# Swap by swap: a nanobody against an IS66 family transposase

The target was an IS66 family transposase from Acidiferrobacter sp.

Target sequence: CPPPSRCAMACRATPPAFDTVTSSCLAHARRKYVELTETFPEEVRFVLETLREVYITDARAHQEGLTPELRLLRHQAESAPRMAILEQWMRTQFEERRIEPNSTLGAAIRYMQKRWPELTLFLRVPGAPLDNNAKGF

Starting nanobody, numbered sequentially rather than by an antibody scheme: QVQLQESGGGLVQPGGSLRLSCAASGTISRFSILGWYRQAPGKERELVASILNVGNTVYAESVEGRFTISRDNVKNTLYLQMNSLKPEDTAMYYCRDFNSNSWGQGTQVTVSS

In silico complex, binder last:
């Protein structure tokens, strides 16, 4: 993800009819976890590897020249299972008291949970970007 | 590179049970997502169940309540307990390590009277 200002713009789901101030994106969410690598290395590794595979899927779909509709189907097949497990994992961290809610990792997880509908739009809307700066369609 | 080998498939009557195993050679992180897929003749491969750890599992709607995925990190093995089997469960079943994107070669499950 580019700098925070571009990342916020890159997460828009429906330009130009979209009148909402900047939305979240996966790249911005990913950056929050990178900053935590030394403190929570295994948790961060899981999250970052999960997101990396989503980006790899997206890059391959663009490289193959898939239409927006076909890219959506590719993500539903490959990325949706990963995102479903990640979502459940995030809930488990709090429900089973595996992390402190006020920790830096807790804050990063809450950020993703609060913005989950926007962060997962690419699984529901053809052509929705993972972030707004995905110029490598 | 992780190598995966499925076992436990076979012929079973409707309503019966089978337990599939997937043995892994090589290191599988306890933070890798593991899963079972199946492919019936003429159909696309579909996800059946996936697991990160106890409490973090996802099931296809068609198998929820009948199948249970589990993993044993000491034995480095993934399991699929399949109960109340139906003819539509007939397929080649594959295990997958999502982290390494490795697949097994499959084990056949046939549910037939």
């Amino acid at each position: 993800c580019p700098p925070p200002s571009r990342c916020a713009m890159a997460c828009r789901a429906t330009p130009p009819a979209f009148d909402t101030v900047t939305s979240s994106c996966l790249a911005h969410a990913r950056r929050k976890y990178v900053e935590l690598t030394e403190t929570f290395p295994e948790e961060v590794r899981f999250v970052l590897e999960t997101l990396r595979e989503v980006y790899i899927t997206d890059a391959r779909a663009h490289q193959e020249g898939l239409t927006p509709e076909l890219r959506l189907l590719r993500h539903q097949a490959e990325s949706a299972p990963r995102m479903a497990i990640l979502e459940q994992w995030m809930r488990t961290q709090f429900e089973e008291r595996r992390i402190e809610p006020n920790s830096t990792l807790g804050a990063a997880i809450r950020y993703m949970q609060k913005r989950w509908p926007e962060l997962t739009l690419f699984l529901r809307v053809p052509g929705a970007p993972l972030d707004n700066n995905a110029k490598g369609f | 590179q992780v190598q995966l080998q499925e076992s436990g498939g076979g012929l079973v009557q409707p309503g019966g049970s089978l337990r599939l195993s997937c043995a892994a050679s090589g290191t599988i992180s306890r933070f890798s997502i593991l899963g079972w897929y199946r492919q019936a003749p003429g159909k696309e491969r579909e996800l059946v169940a996936s697991i990160l750890n106890v409490g973090n599992t996802v099931y296809a709607e068609s198998v929820e309540g009948r199948f249970t995925i589990s993993r044993d990190n000491v034995k480095n093995t993934l399991y699929l307990q399949m109960n109340s089997l139906k003819p539509e469960d007939t397929a080649m079943y594959y295990c997958r390590d999502f982290n390494s994107n490795s697949w097994g070669q499959g084990t056949q499950v046939t549910v037939s009277s």

All structures and binding outcomes here were computed by a model, not measured.

## I33Y

The first mutant put tyrosine in place of the binder's I33, a CDR1 residue that lay against target F46 and I85. The I33Y variant was predicted to bind far worse than the starting design, the first baseline. The model could not place it reliably, perhaps because a large ring with a polar tip fitted this greasy spot poorly.

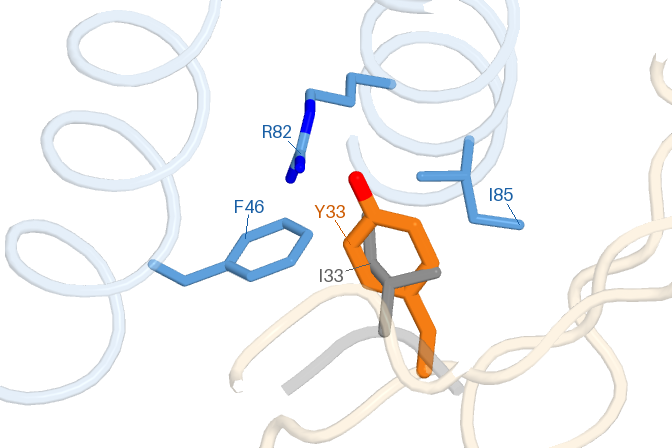
I33Y beside target F46, R82 and I85, with the old side chain gray, the new one orange and target residues blue. Here and below, any dashes link polar atoms that lie close in one sampled model; a bond that most other predictions lack is treated as absent in the text.

## I33V

The same isoleucine, nestled against target F46 and I85, next became valine. Status of I33V: predicted affinity fell far below the baseline. No trustworthy complex emerged. Valine is only one carbon smaller, so the site may have needed isoleucine's full reach.

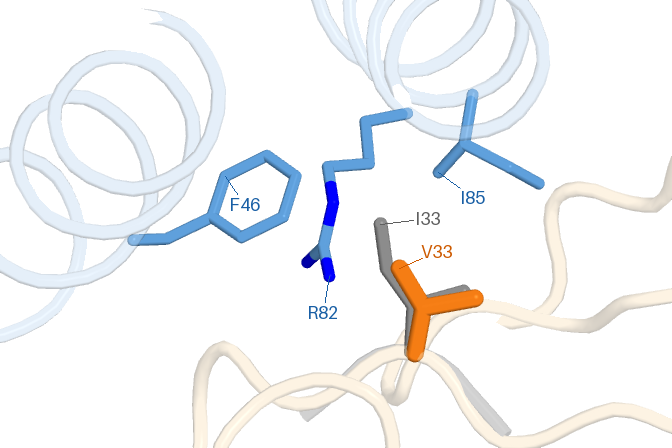
I33V laid onto the earlier pose, with target F46, R82 and I85.

## T57I and F98Y

This mutant changed T57 in CDR2, which grazed target I85 and Q88, and F98 in CDR3, which rested on target P81 and R82. With T57I and F98Y made, the binder was expected to bind far worse. Its placement was uncertain, and neither swap could be blamed alone.

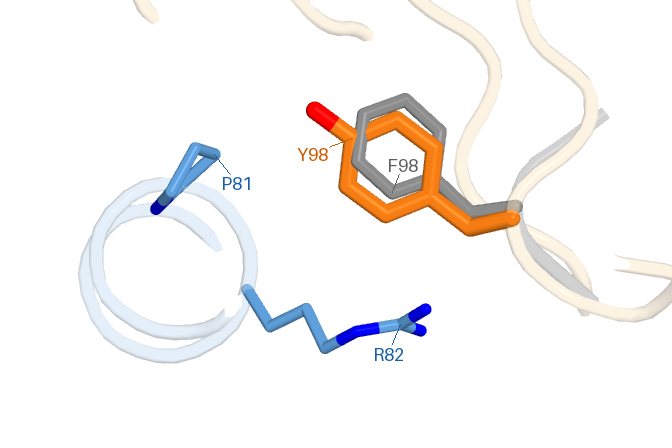
F98Y next to target P81 and R82.

## I33W

Tryptophan replaced I33 at its contact with target F46 and I85. This variant bound far worse in the model, with no dependable pose. Two larger residues and a smaller one had now lost, which suggested a close fit around isoleucine.

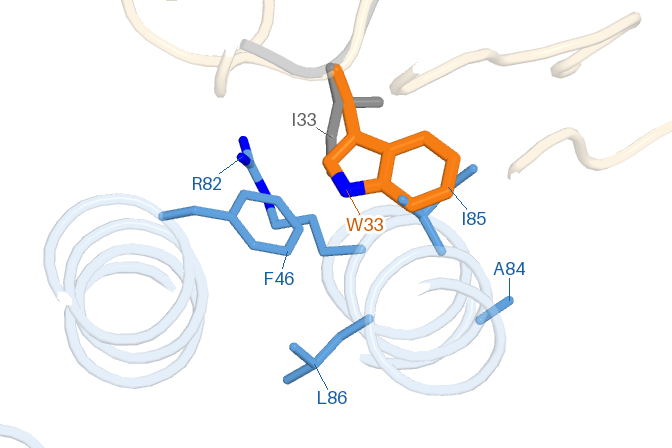
I33W laid onto the earlier pose, among target F46, R82, A84, I85 and L86.

## V58L

V58 in CDR2, which sat against target A84 and I85, became leucine. Predicted affinity dropped steeply, and the model found no convincing arrangement. The longer, differently branched side chain may have crowded the target helix.

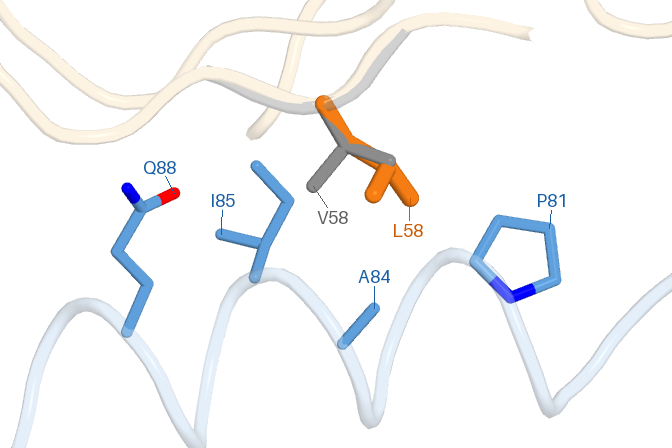
V58L laid onto the earlier pose, near target P81, A84, I85 and Q88.

## F98M

The CDR3 ring that covered target P81 and R82 was exchanged for methionine. With F98M made, the binder was predicted to bind better, and this mutant became the baseline.

M98 lay along target R82 and formed a backbone hydrogen bond with it. Elsewhere, binder N56 gained a hydrogen bond to target Q88, while binder S50 lost touch with target I85. A flexible side chain may have let the loop settle against the arginine more easily than a rigid ring did.

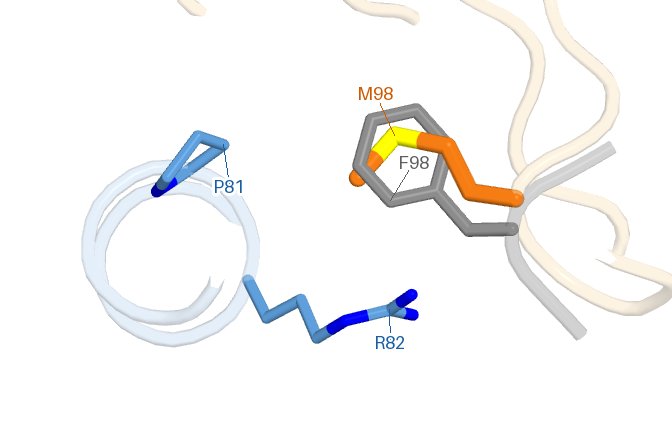
F98M beside target P81 and R82.

## I51L

I51 in CDR2, which only brushed target I85, became leucine. The I51L variant was predicted to bind far worse than the new baseline and had no reliable pose. So faint a contact did not explain the loss, though I51 might have helped shape the loop.

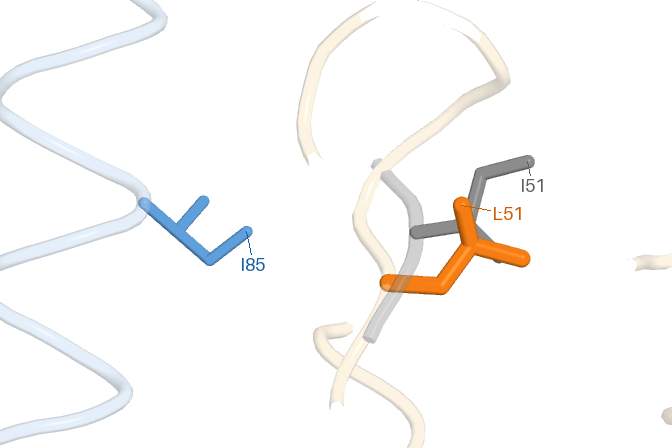
I51L with target I85.

## F31L and M98Y

F31 in CDR1 touched target E42, E43, F46 and W89, while binder M98 held target R82. Status of F31L with M98Y: computed affinity fell sharply. The model settled on no clear complex. Losing the broad ring at 31, restoring a ring at 98, or both could have been responsible.

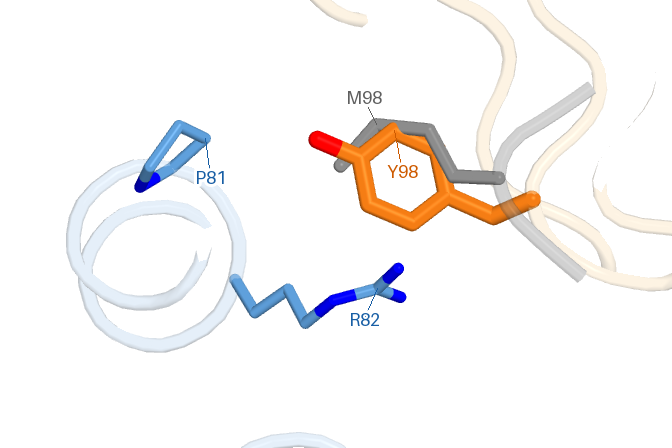
M98Y laid onto the earlier pose, with target P81 and R82.

## F31S and M98W

The same pair changed again, with serine replacing the ring against target F46 and W89, and tryptophan replacing the methionine on target R82. With these swaps, the binder was expected to bind far worse, and its position was unresolved. Serine offers little nonpolar surface and tryptophan needs much more room, but their effects could not be separated.

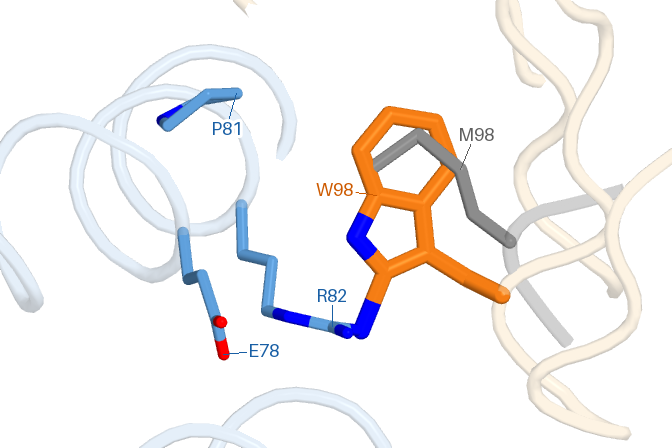
M98W near target E78, P81 and R82.

## T57Y

T57 in CDR2, in light contact with target Q88, became tyrosine. The T57Y variant was predicted to bind better and was carried forward alongside F98M.

Y57 made a backbone hydrogen bond to target Q88. Binder N56 traded its bond to Q88 for one to the backbone of target W89, and binder I33 reached target R82. Since the new bond at 57 came from the backbone, the ring may have helped indirectly by adjusting how the loop sat.

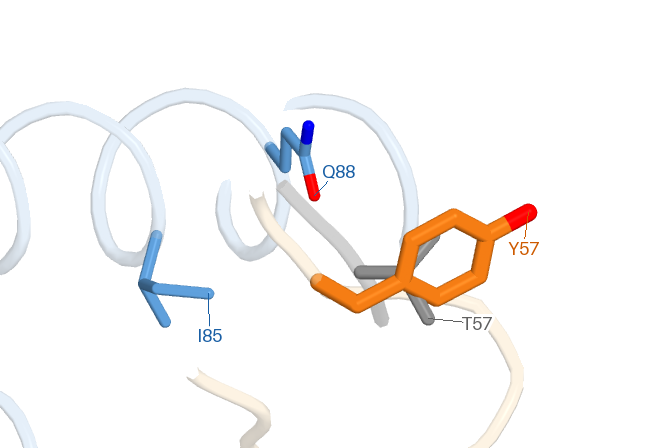
T57Y beside target I85 and Q88.

## G55H and N56A

Two CDR2 neighbours changed together. G55 had skimmed target Q88 and T92, while N56 had leaned on target Q88 and W89 and hydrogen-bonded to T92 and the W89 backbone. Status of G55H with N56A: predicted affinity improved, and both joined the baseline.

H55 lay against target T92 and E96 and hydrogen-bonded to E96. A56 made only faint contacts, binder V58 eased off target A84 and I85, and binder I33 left target R82. Histidine's reach to the acidic E96 may have outweighed these losses, although neither swap was tried alone.

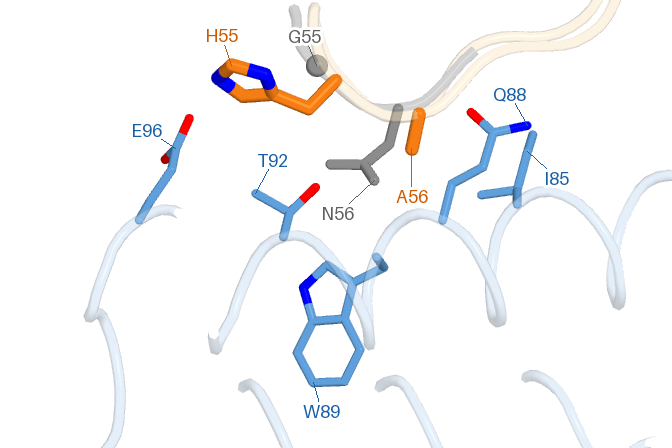
G55H and N56A with target I85, Q88, W89, T92 and E96.

## F31R

Arginine replaced F31, whose ring met target E42, E43, F46 and W89. With F31R made, the binder was predicted to bind far worse, and no credible pose remained. The nearby glutamates might seem to invite a positive charge, but packing against the target's aromatic rings probably mattered more.

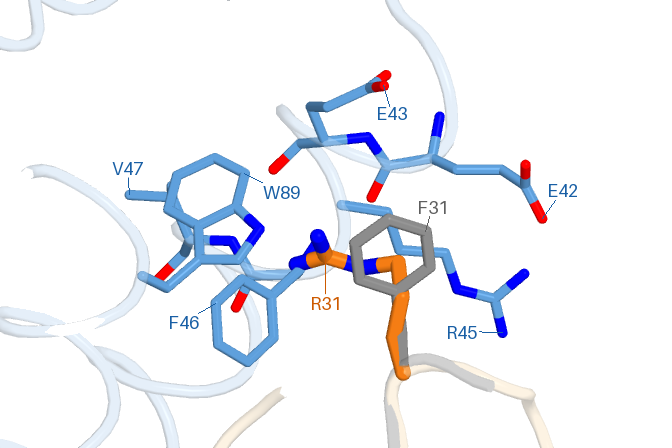
F31R laid onto the earlier pose, among target E42, E43, F46 and W89.

## Y57I and M98E

Binder Y57, bonded through its backbone to target Q88, became isoleucine, and M98, the partner of target R82, became glutamate. This variant bound worse than the baseline in the model.

I57 kept the backbone bond, E98 formed a salt bridge with target R82, and binder A56 and V58 closed in on target I85. However, binder R96 lost its salt bridge to target E78, and binder N101 lost its hydrogen bond to target E53. The new charge pair may have come at the expense of other CDR3 contacts, though removing the tyrosine could also have hurt.

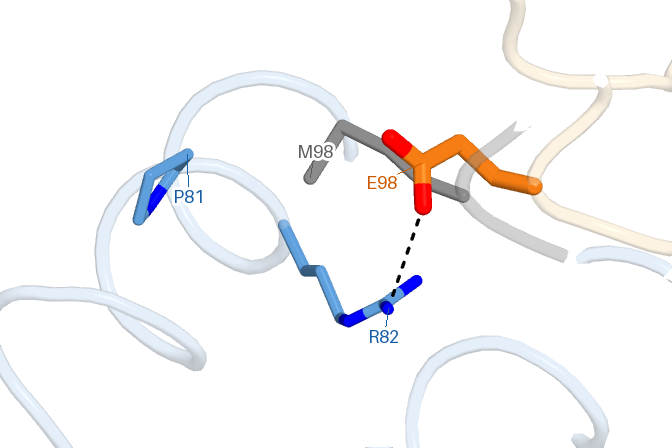
M98E beside target P81 and R82.

## V54P and N101A

V54 in CDR2 had no lasting contact with the target, whereas N101 in CDR3 hydrogen-bonded to target E53. Status of V54P with N101A: predicted affinity was about unchanged, and the baseline stayed as it was.

Neither new residue engaged the target steadily. Binder R96 lost its bridge to target E78, while binder V58 gained contact with target I85. Those two polar links therefore seemed dispensable, unless other changes compensated, so their loss alone may not have explained the previous mutant.

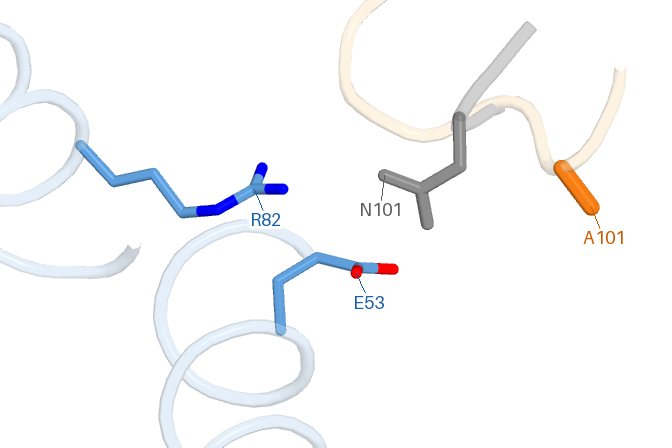
N101A with target E53 and R82.

## A56T

A56 in CDR2, just within reach of target I85, Q88 and W89, became threonine. With A56T made, the binder was expected to bind far worse, and the model could not seat it with confidence. Asparagine had fitted here earlier, so the trouble may have been threonine's branching close to the backbone rather than size alone.

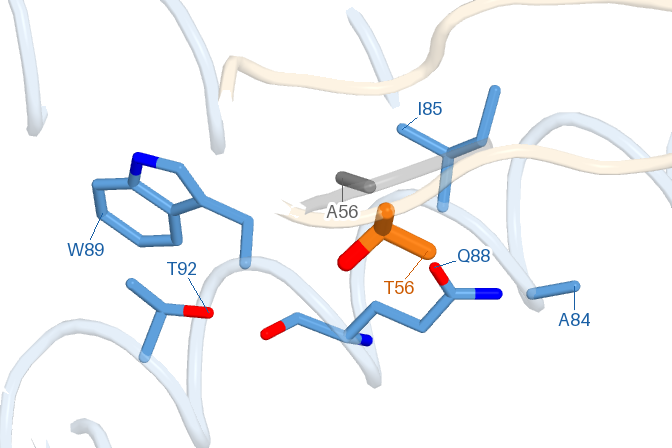
A56T laid onto the earlier pose, near target I85, Q88, W89 and T92.

## V58Y

Tyrosine replaced binder V58, which by now only grazed target P81, A84, I85 and Q88. The V58Y variant was predicted to bind far worse.

Y58 pressed against target A84 and I85, but the nanobody shifted. Its F31 left target E42, F46 and W89 for R45, and its H55 engaged the target's R98. Making room for the ring apparently pulled F31 out of its aromatic site.

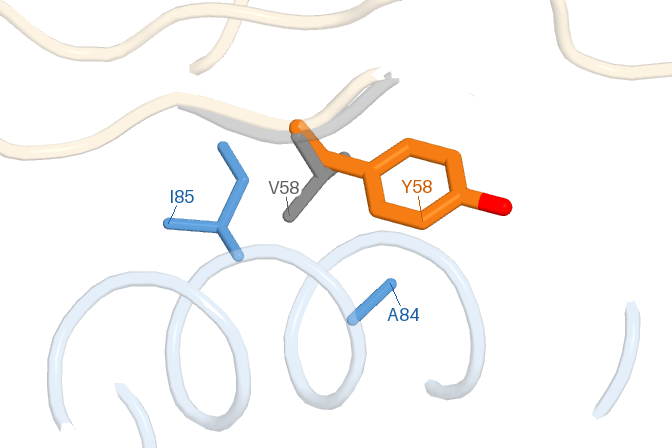
V58Y with target A84 and I85, the old binder laid onto the new pose.

## The design with G55H, N56A, T57Y and F98M

The best design carried these four swaps. It was predicted to bind far better than the starting nanobody, with a confidently modelled interface.

Final sequence: QVQLQESGGGLVQPGGSLRLSCAASGTISRFSILGWYRQAPGKERELVASILNVHAYVYAESVEGRFTISRDNVKNTLYLQMNSLKPEDTAMYYCRDMNSNSWGQGTQVTVSS

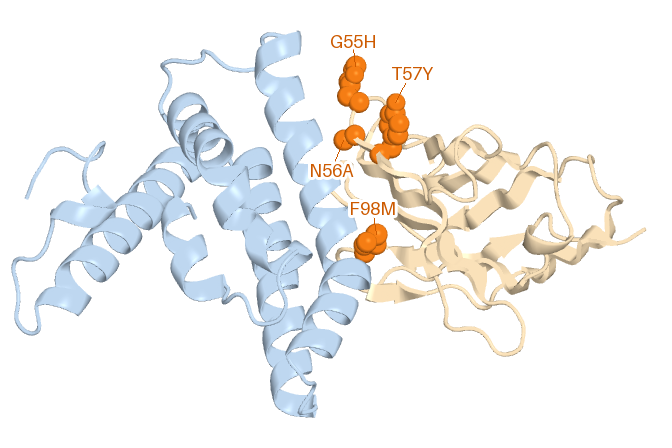
The final complex, with the target pale blue, the binder pale orange and the side chains changed from the start as orange spheres.

## What this target wants

The predictions favored a closely fitted nonpolar surface over the target's helical patch of F46, I85 and W89, supplied by binder F31, I33 and L52. Phenylalanine suited position 31, and isoleucine beat both larger and smaller replacements at 33. Around this core, binder L47 met target P81, and binder R30 and R96 paired with target E42 and E78. The E78 bridge and the bond from binder N101 to target E53 appeared less essential.

At the edges, the model preferred a flexible methionine at binder position 98 against target R82 and tyrosine at 57, whose backbone bonded to target Q88. It also favored histidine at 55, reaching target T92 and E96, together with a small alanine at 56.

The predictions argued against arginine at 31, leucine at 51, threonine at 56 and larger side chains at 58. Rings at 98 also fared worse than methionine, though tyrosine and tryptophan were tried only alongside other swaps. Even conservative changes near target I85 carried a large predicted cost, so shape seemed to matter there as much as hydrophobicity.